# Side-chain swaps in an antibody Fv against ribonuclease P protein

The starting design was an antibody Fv modelled against the ribonuclease P protein component of a Rhodospirillaceae bacterium. It lay across a basic face made of helices, strands and loops. All structures and outcomes here came from computation, not from measurement.

Target sequence: MPQTALISVLKKRSEFTAVSAVRKRFVTPGFIMQIAPRDPSLTPPIAYGLTTSKKMVSNLAVDRNRARRRLRALVQEYLPALGAPHTNYVFLARKEILSLPHATLRQDLEKAIQRLKL

Starting design: VH: EVQLVESGGGLVQPGGSLRLSCAASGFTFSDKEMNWVRQAPGKGLEWVGFIRSKDLGYTTEYSTSVKGRFTISRDNSKNTLYLQMNSLRAEDTAVYYCARFPQYDDDDFWGQGTLVTVSS VL: DIQMTQSPSSLSASVGDRVTITCRASSSIQAIHWYQQKPGKAPKLLIYDVLFLDSGVPSRFSGSGSGTDYTLTISSLQPEDFATYYCQQDFNIPDTFGQGTKLEIK

Folding the sequences together gives this model.
């Protein structure tokens, strides 16, 4: 039975560290996408996490919150259909996400998923 | 303030052994991957290896040039990184740096280096 | 292992010049870092992941590239920029550095 894309949210620091340690990442102007294998026994088969930081985005919390909202909207809209099964994704916001058009962010996400493989 | 201070360098004969230490302060040491990088006199940088953080079980990786001869370890209770160098060769002569490489929420930091000379 | 080849190996330039240093990976990668090293000092990060200036790095430094070809540009050379520059990949283990580019005053 095909699963329509349900995705889970990574929450633990150790889950983010484990994704980073795989060292598979794609850099775009607005975000960085990291990938790692997800335990095939886990349901749903795709999970994501989001990171915003003062260094990458802004010292201002309002800017970090906006960047997070824009990144979450992008990921929640497209990752369920585009994401590879049995994959954990972490997205790190860059400050440019605050000003880049959604269409550009979508194109960058599509490129990242197409080009970056485990 | 982040500090990394290497020690233990010196003169050693080919085939000999030496242990380097790197004292760390100013950050949560066990949370960070730690690296050794070397630079032969007048030459470029060469990555030696690293030891992973607590979350990743302190596992290690090495360059092919040192694998099997060098061992990286850490003592998190003393905030100290180690490099055990065995079966030393003349081409291992270098300044050895310990380093915390940049992550998206951290700046990079390098120690001052310690000189190892392998000579008859 | 991924080999990183920098060009040129050395370069003479004058204050105010625009300088370009390149780094080529032996197979496709997604990101590199750039470091500056002055004599007797440890290396210092300039740019991480192709595009991102490290804290306190002047805006005359910029990075670009993708795949196998990456570039560091200094738009108007200053006296403090005479140093050796290294690229680094940490995409595949083992991590590797380029051989370095020495930038000298003309």
């Amino acid at each position: 039975m095909p699963q329509t894309a349900l995705i889970s949210v990574l929450k633990k620091r150790s889950e983010f560290t484990a994704v980073s340690a795989v060292r598979k990442r794609f850099v775009t102007p607005g975000f960085i996408m990291q990938i790692a294998p997800r335990d095939p026994s886990l349901t749903p088969p795709i999970a994501y996490g989001l990171t915003t930081s003062k260094k990458m985005v802004s010292n201002l919390a309002v800017d970090r919150n906006r960047a997070r909202r824009r990144l979450r909207a992008l990921v929640q809209e497209y990752l369920p259909a585009l994401g590879a099964p049995h994959t954990n994704y972490v997205f790190l916001a860059r400050k440019e996400i605050l000003s880049l058009p959604h269409a550009t962010l979508r194109q960058d996400l599509e490129k990242a998923i197409q080009r970056l493989k485990l | 303030e982040v500090q990394l201070v290497e020690s233990g360098g010196g003169l050693v004969q080919p085939g000999g052994s030496l242990r380097l230490s790197c004292a760390a302060s100013g950050f949560t040491f066990s949370d960070k991957e730690m690296n050794w990088v070397r630079q032969a006199p007048g030459k470029g940088l060469e990555w030696v290896g690293f030891i992973r953080s607590k979350d990743l079980g302190y596992t290690t990786e090495y360059s092919t040039s040192v694998k099997g001869r060098f061992t990286i370890s850490r003592d998190n209770s003393k905030n100290t990184l180690y490099l055990q160098m065995n079966s030393l060769r003349a081409e291992d002569t270098a300044v050895y740096y310990c380093a915390r490489f940049p992550q998206y929420d951290d700046d990079d930091f390098w120690g001052q280096g310690t000189l190892v000379t392998v000579s008859s | 292992d991924i080999q990183m080849t920098q060009s040129p190996s050395s370069l003479s330039a004058s204050v105010g010049d625009r300088v370009t240093i390149t780094c080529r990976a032996s197979s496709s990668i997604q990101a590199i870092h750039w470091y500056q090293q002055k004599p007797g000092k440890a290396p210092k990060l300039l740019i991480y992941d192709v595009l991102f200036l490290d804290s306190g790095v002047p805006s005359r430094f910029s990075g670009s590239g993708s795949g196998t070809d990456y570039t560091l540009t200094i738009s108007s050379l200053q006296p403090e920029d005479f140093a050796t520059y290294y690229c680094q990949q940490d995409f595949n283990i083992p991590d590797t550095f380029g051989q370095g580019t020495k930038l000298e005053i003309k």

Numbering runs sequentially along each chain. Binder residues are marked heavy or light, and all others belong to the target.

Heavy D31 and heavy D55 formed salt bridges with R13, heavy E33 and light D95 with R23, light D49 and light D90 with R25, and heavy D107 and light D54 with K55. Among these charge pairs, heavy L56 rested on T17 and A21, heavy Y104 on I32, M56 and L92, and light F52 on M56 and R94. Each mutant was compared with the baseline, the best design up to that point.

## Heavy D55G

Heavy D55, in CDR-H2, had paired with R13, touched S14 and hydrogen-bonded to T17. Owing to the swap to glycine, the predicted complex weakened greatly. The mutant could not be placed reliably, so its contacts were unknown. Glycine removed the carboxylate and may also have loosened the loop.

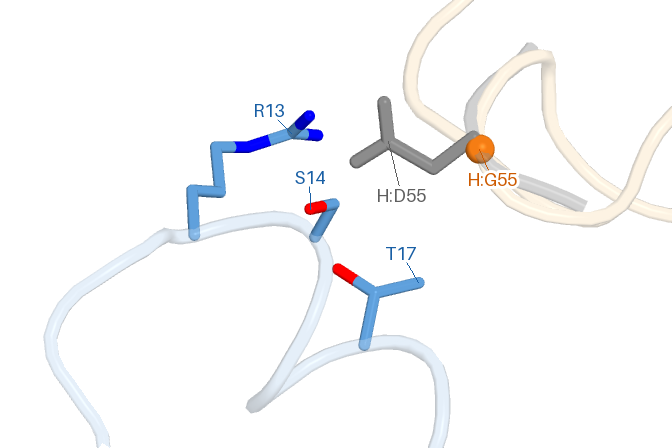
Heavy D55G laid onto the earlier pose near target R13, S14 and T17, with the old side chain gray, the new residue orange and the target blue. Throughout, dashed lines are the polar contacts of just the one model drawn; some don't hold up in repeat predictions, and the text doesn't count them.

## Light Y48R

Light Y48, a framework residue, had no consistent contact with the target. The sequence containing light Y48R was predicted to bind about as tightly, and the baseline stood. The arginine sat near the like-charged K55, and heavy D106 lost its backbone hydrogen bond to that lysine, apparently at little cost.

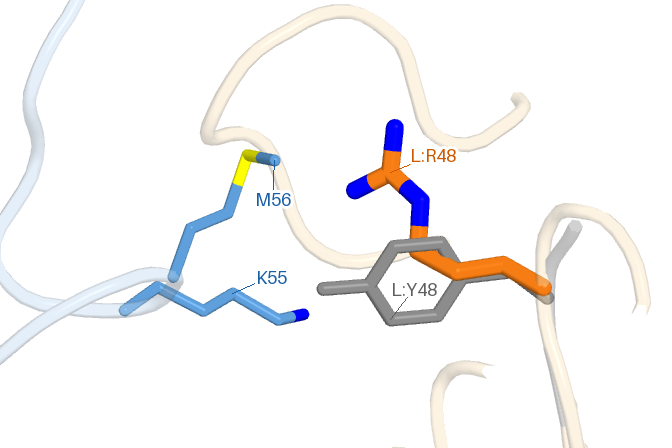
Light Y48R beside target K55 and M56.

## Light F52I

Light F52, in CDR-L2, had lain against M56 and R94. For the swap to isoleucine, the computed verdict was favorable, and this mutant became the baseline. Light I52 kept R94 and exchanged M56 for the strand residues V27 and I32, while light I93 picked up R23. A compact, branched side chain probably fitted this aliphatic patch better than a flat ring.

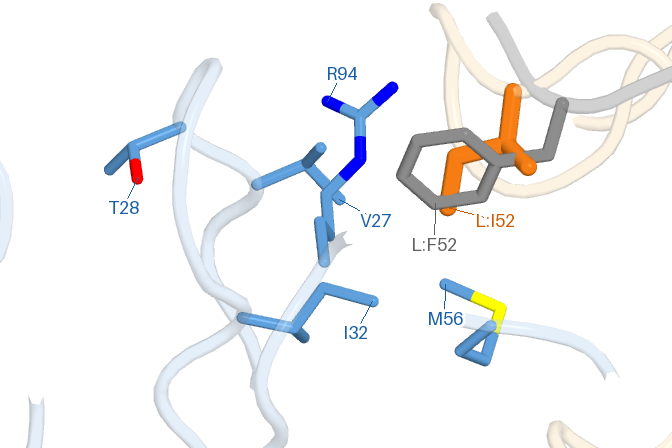
Light F52I among target V27, T28, I32, M56 and R94.

## Heavy L56D

Aspartate replaced heavy L56, the CDR-H2 residue covering T17 and A21 on a target helix. The outcome was a steep decline in predicted binding. The new side chain only grazed T17, A18 and A21. These small, uncharged residues likely needed a nonpolar cover and offered a carboxylate little in return for shedding water.

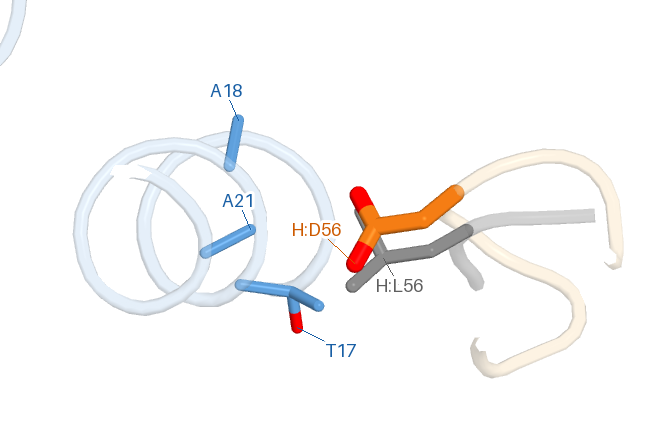
Heavy L56D facing target T17, A18 and A21.

## Heavy D31W/Y104E

Heavy D31 in CDR-H1 had paired with R13, and heavy Y104 in CDR-H3 had nestled against I32, M56 and L92. Owing to heavy D31W/Y104E, the modelled complex became much weaker. The tryptophan lay against R13 with a backbone hydrogen bond, while the glutamate left the hydrophobic patch and merely brushed R13. Either the lost salt bridge or the lost aromatic packing could have been responsible.

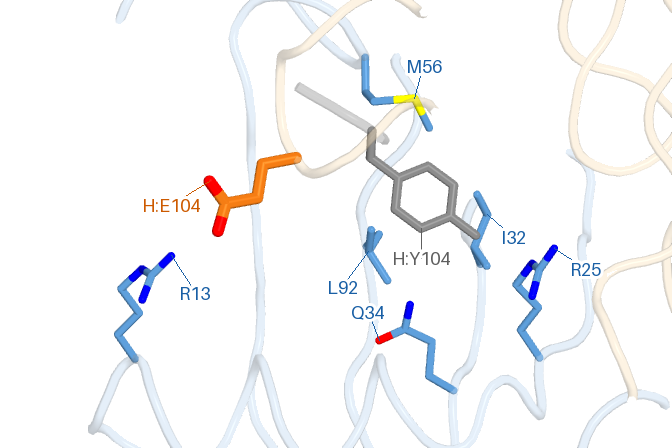
Heavy Y104E with target R13, R25, I32, Q34, M56 and L92.

## Heavy Y104K/light D90N

Heavy Y104 had covered the hydrophobic patch, and light D90 in CDR-L3 had made a salt bridge to R25 and a backbone hydrogen bond to R23. The sequence containing heavy Y104K/light D90N was predicted to bind far more loosely. No dependable pose emerged. Both swaps made the binder more positive against a basic surface, a plausible penalty that this mutant could not divide between them.

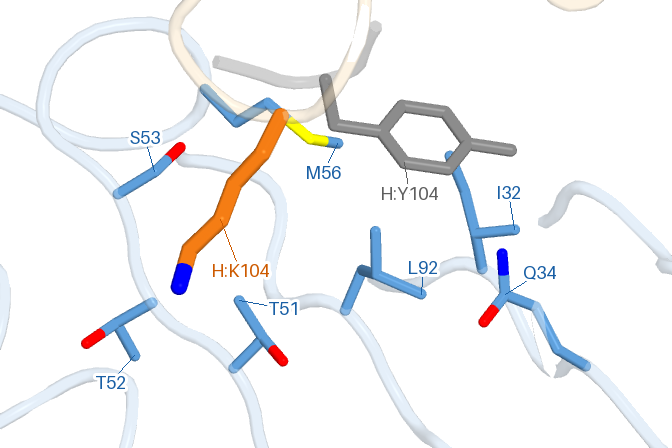
Heavy Y104K with target I32, Q34, T51, T52, S53, M56 and L92.

## Heavy D55W/light S55N

Heavy D55 had held R13 and T17, while light S55 in CDR-L2 had scarcely reached K55. For heavy D55W/light S55N, the predicted verdict was strongly unfavorable. The tryptophan spread over S14, T17, A18 and A21, and the asparagine met K55, but heavy L56 lost T17 and heavy D106 lost its bond to K55. As with glycine, the missing carboxylate at heavy position 55 was a likely cause, although the second swap may have contributed.

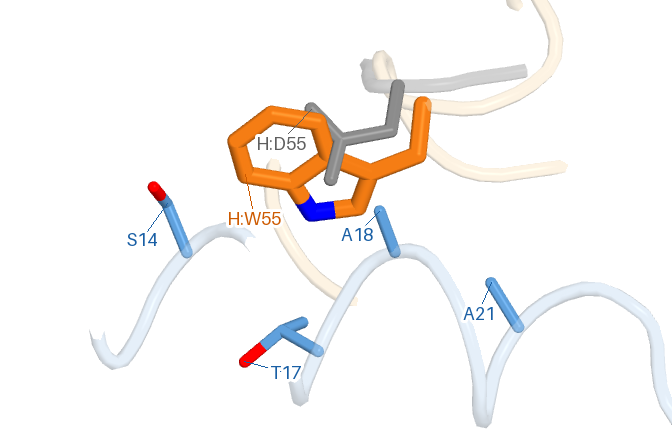
Heavy D55W near target S14, T17, A18 and A21, with the old binder laid onto the new pose.

## Light D95A

Alanine replaced light D95, which had formed a salt bridge from CDR-L3 to the loop residue R23. The result was a decline in computed binding. The alanine made no lasting contact, and light I93 also slipped off R23. That arginine seemed to benefit from a second acidic partner besides heavy E33.

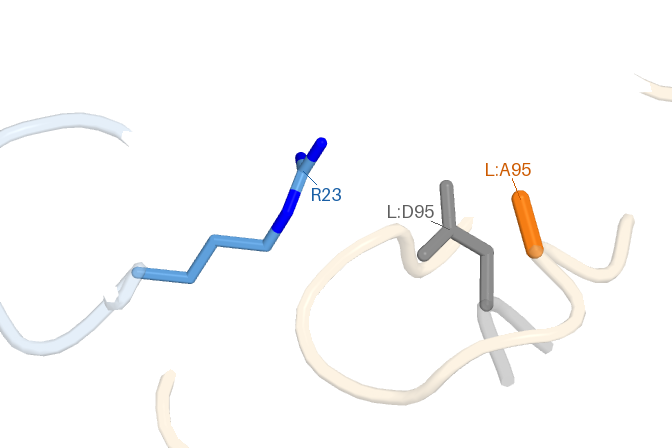
Light D95A beside target R23.

## Light D90N

Light D90, the partner of R23 and R25, was swapped for asparagine on its own. Owing to this swap, the predicted complex weakened sharply. The backbone hydrogen bond to R23 survived, but the salt bridge to R25 did not. Because asparagine is nearly the same shape as aspartate, the result pointed to the charge itself.

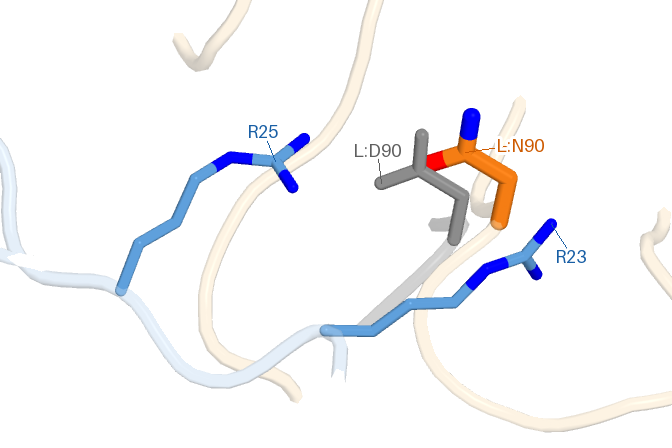
Light D90N with target R23 and R25.

## Heavy D31E

Heavy D31 had formed a salt bridge with R13. The sequence containing heavy D31E bound with essentially unchanged tightness in the model and was not carried forward. Glutamate kept the bridge and also leaned against R13, suggesting that this flexible arginine could accommodate an acid of either length.

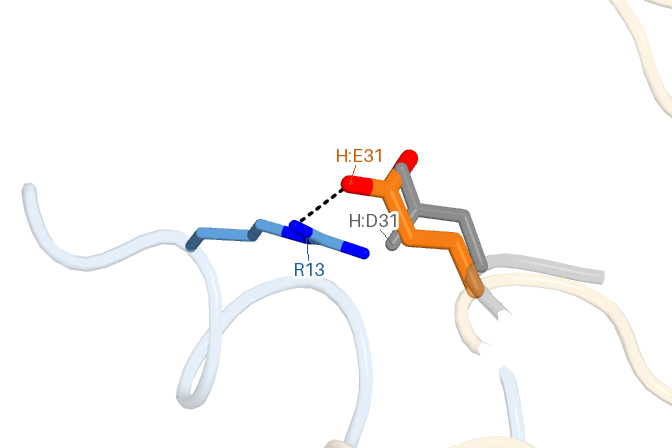
Heavy D31E beside target R13.

## Light D49F

Light D49, in CDR-L2, had paired with R25 and touched V27. For the swap to phenylalanine, the computed verdict was heavily unfavorable. The ring contacted R25, V27 and I32, but the salt bridge vanished, light L51 and light I52 lost V27, and heavy Y104 lost M56. It probably crowded its neighbors while depriving R25 of a countercharge.

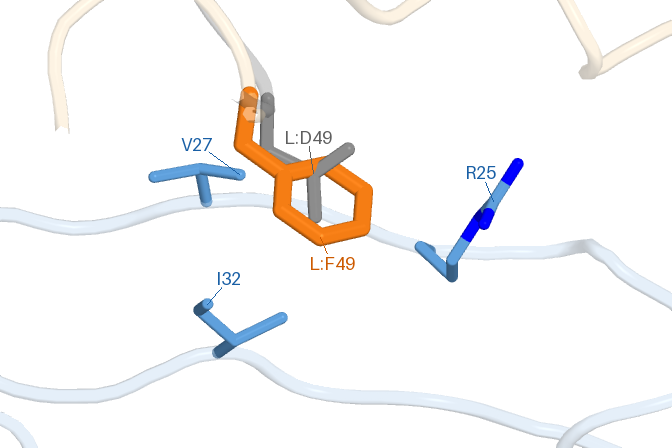
Light D49F with target R25, V27 and I32.

## Light D54E

Glutamate replaced light D54, the CDR-L2 salt-bridge partner of K55. The outcome was an improvement in predicted binding, and the swap joined light F52I in the baseline. Light E54 made the same bridge, so the contacts did not explain the gain. The extra methylene may have allowed a more relaxed approach to the lysine.

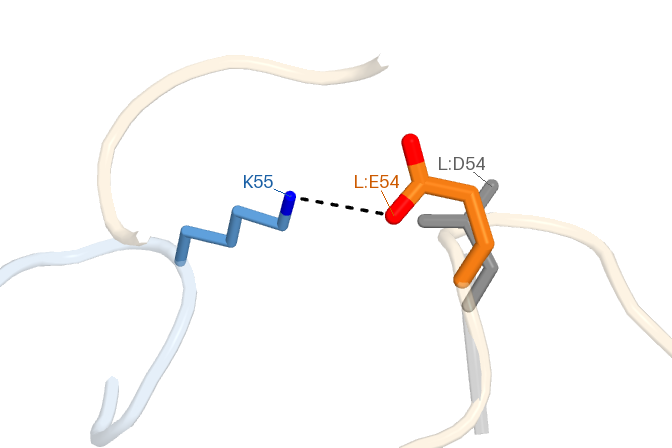
Light D54E beside target K55.

## Light L51H

Light L51, in CDR-L2, had rested on V27. Owing to its swap to histidine, the modelled complex weakened greatly. The histidine found no stable partner, light I52 lost I32, and light N92 lost a hydrogen bond to K24. A polar ring was probably a poor substitute for an aliphatic group against valine.

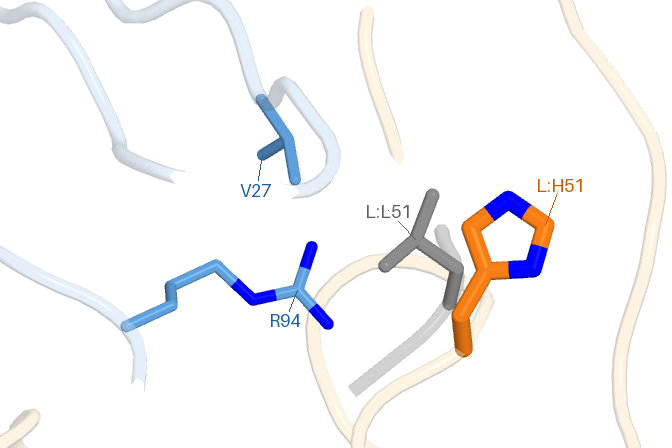
Light L51H near target V27 and R94.

## Light Y48I/D90W

In this baseline, light Y48 had leaned on K55, and light D90 still engaged R23 and R25. The sequence containing light Y48I/D90W was expected to bind much more loosely. The isoleucine hardly reached K55, the tryptophan kept only the backbone bond to R23, and CDR-H3 lost backbone bonds to S53 and K55. Losing the R25 salt bridge again fitted the result, though the two swaps were not separated.

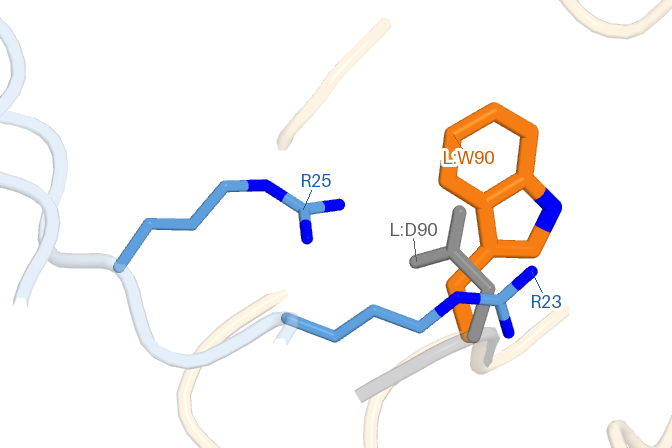
Light D90W with target R23 and R25.

## Heavy Q103T/light L51I

Heavy Q103 in CDR-H3 had made a backbone hydrogen bond to K55, and light L51 had touched V27. For heavy Q103T/light L51I, the predicted verdict was neutral, and neither swap was kept. Threonine preserved the backbone bond, and isoleucine held V27 and added R94, although light I52 lost I32. Both swaps seemed to conserve the relevant chemistry.

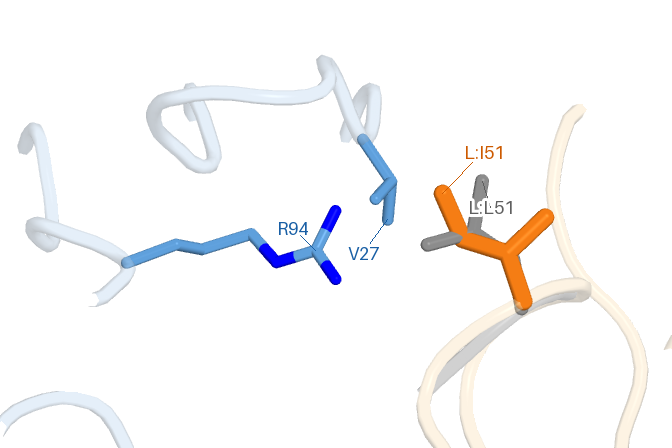
Light L51I near target V27 and R94.

## Heavy Y104R/light F91L

Arginine replaced heavy Y104, which had covered I32, M56 and L92 and made a backbone bond to S53. Leucine replaced light F91, which had reached K24 and L116 from CDR-L3. The outcome was a large decline in predicted binding, with no trustworthy pose. Charge at heavy position 104 likely suited the hydrophobic patch poorly, but each such mutant had carried a second swap.

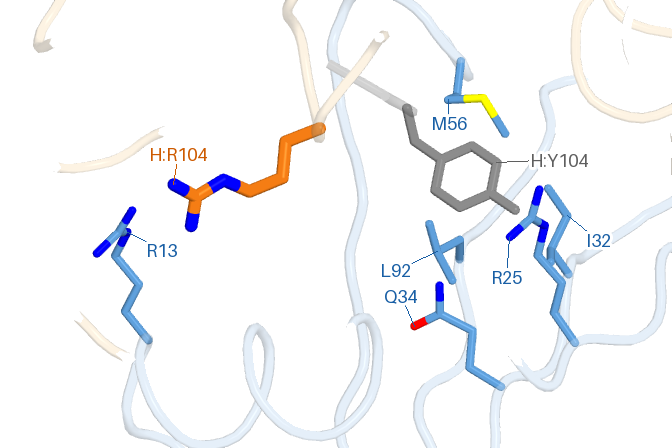
Heavy Y104R with target R13, R25, I32, Q34, M56 and L92.

## Light Q30E/I93L

Light Q30 in CDR-L1 had lain against F26, and light I93 in CDR-L3 against R23. Owing to light Q30E/I93L, the predicted complex strengthened, and both swaps entered the baseline. The glutamate kept F26 and added a salt bridge to R115, while the leucine only skimmed R23. The new charge pair was a plausible explanation, but neither swap was tested alone.

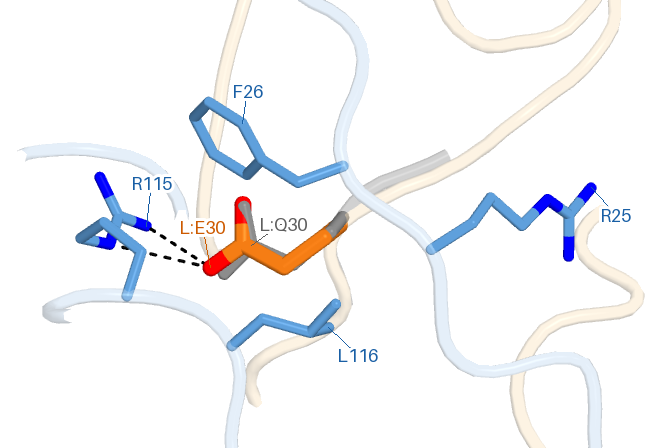
Light Q30E with target R25, F26, R115 and L116.

## Light Q30E/F52I/D54E/I93L

The best design overall carried these four light-chain swaps and the original heavy chain. It was predicted to bind far better than the start, with a confidently modelled interface.

Final design: VH: EVQLVESGGGLVQPGGSLRLSCAASGFTFSDKEMNWVRQAPGKGLEWVGFIRSKDLGYTTEYSTSVKGRFTISRDNSKNTLYLQMNSLRAEDTAVYYCARFPQYDDDDFWGQGTLVTVSS VL: DIQMTQSPSSLSASVGDRVTITCRASSSIEAIHWYQQKPGKAPKLLIYDVLILESGVPSRFSGSGSGTDYTLTISSLQPEDFATYYCQQDFNLPDTFGQGTKLEIK

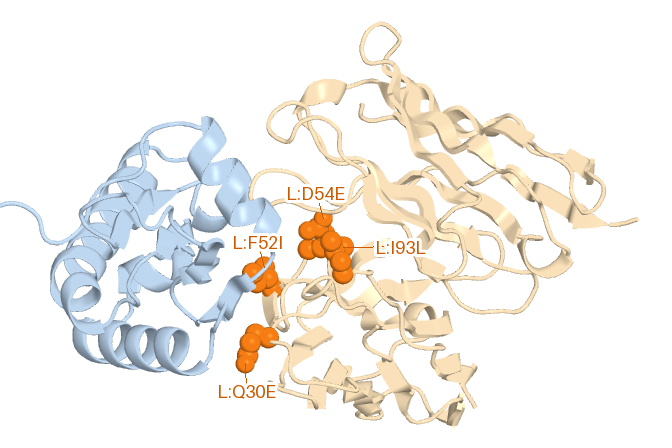
The whole final complex, with the target pale blue, the binder pale orange and the side chains of light Q30E/F52I/D54E/I93L as orange spheres.

## What this target wants from a binder

The predictions favored acids opposite the target's basic residues: heavy D55 at R13, light D95 at R23, and light D49 and light D90 at R25. Either acid served at heavy position 31, whereas glutamate was preferred at light position 54, facing K55. Light E30 extended the pattern to R115 as part of a favorable pair of swaps.

Between the charges, the predictions favored nonpolar packing: leucine at heavy position 56 against T17 and A21, an aliphatic residue at light position 51 against V27, and isoleucine over phenylalanine at light position 52. Heavy Y104 appeared worth keeping on I32, M56 and L92, though that evidence came only from double mutants.

The models disfavored trading a salt bridge for a bulky ring, even one that touched more of the target, and neutralizing an acid paired with arginine. They also disfavored polar or charged groups at the nonpolar sites. Even on this basic face, an added acid seemed useful only with a positive partner within reach.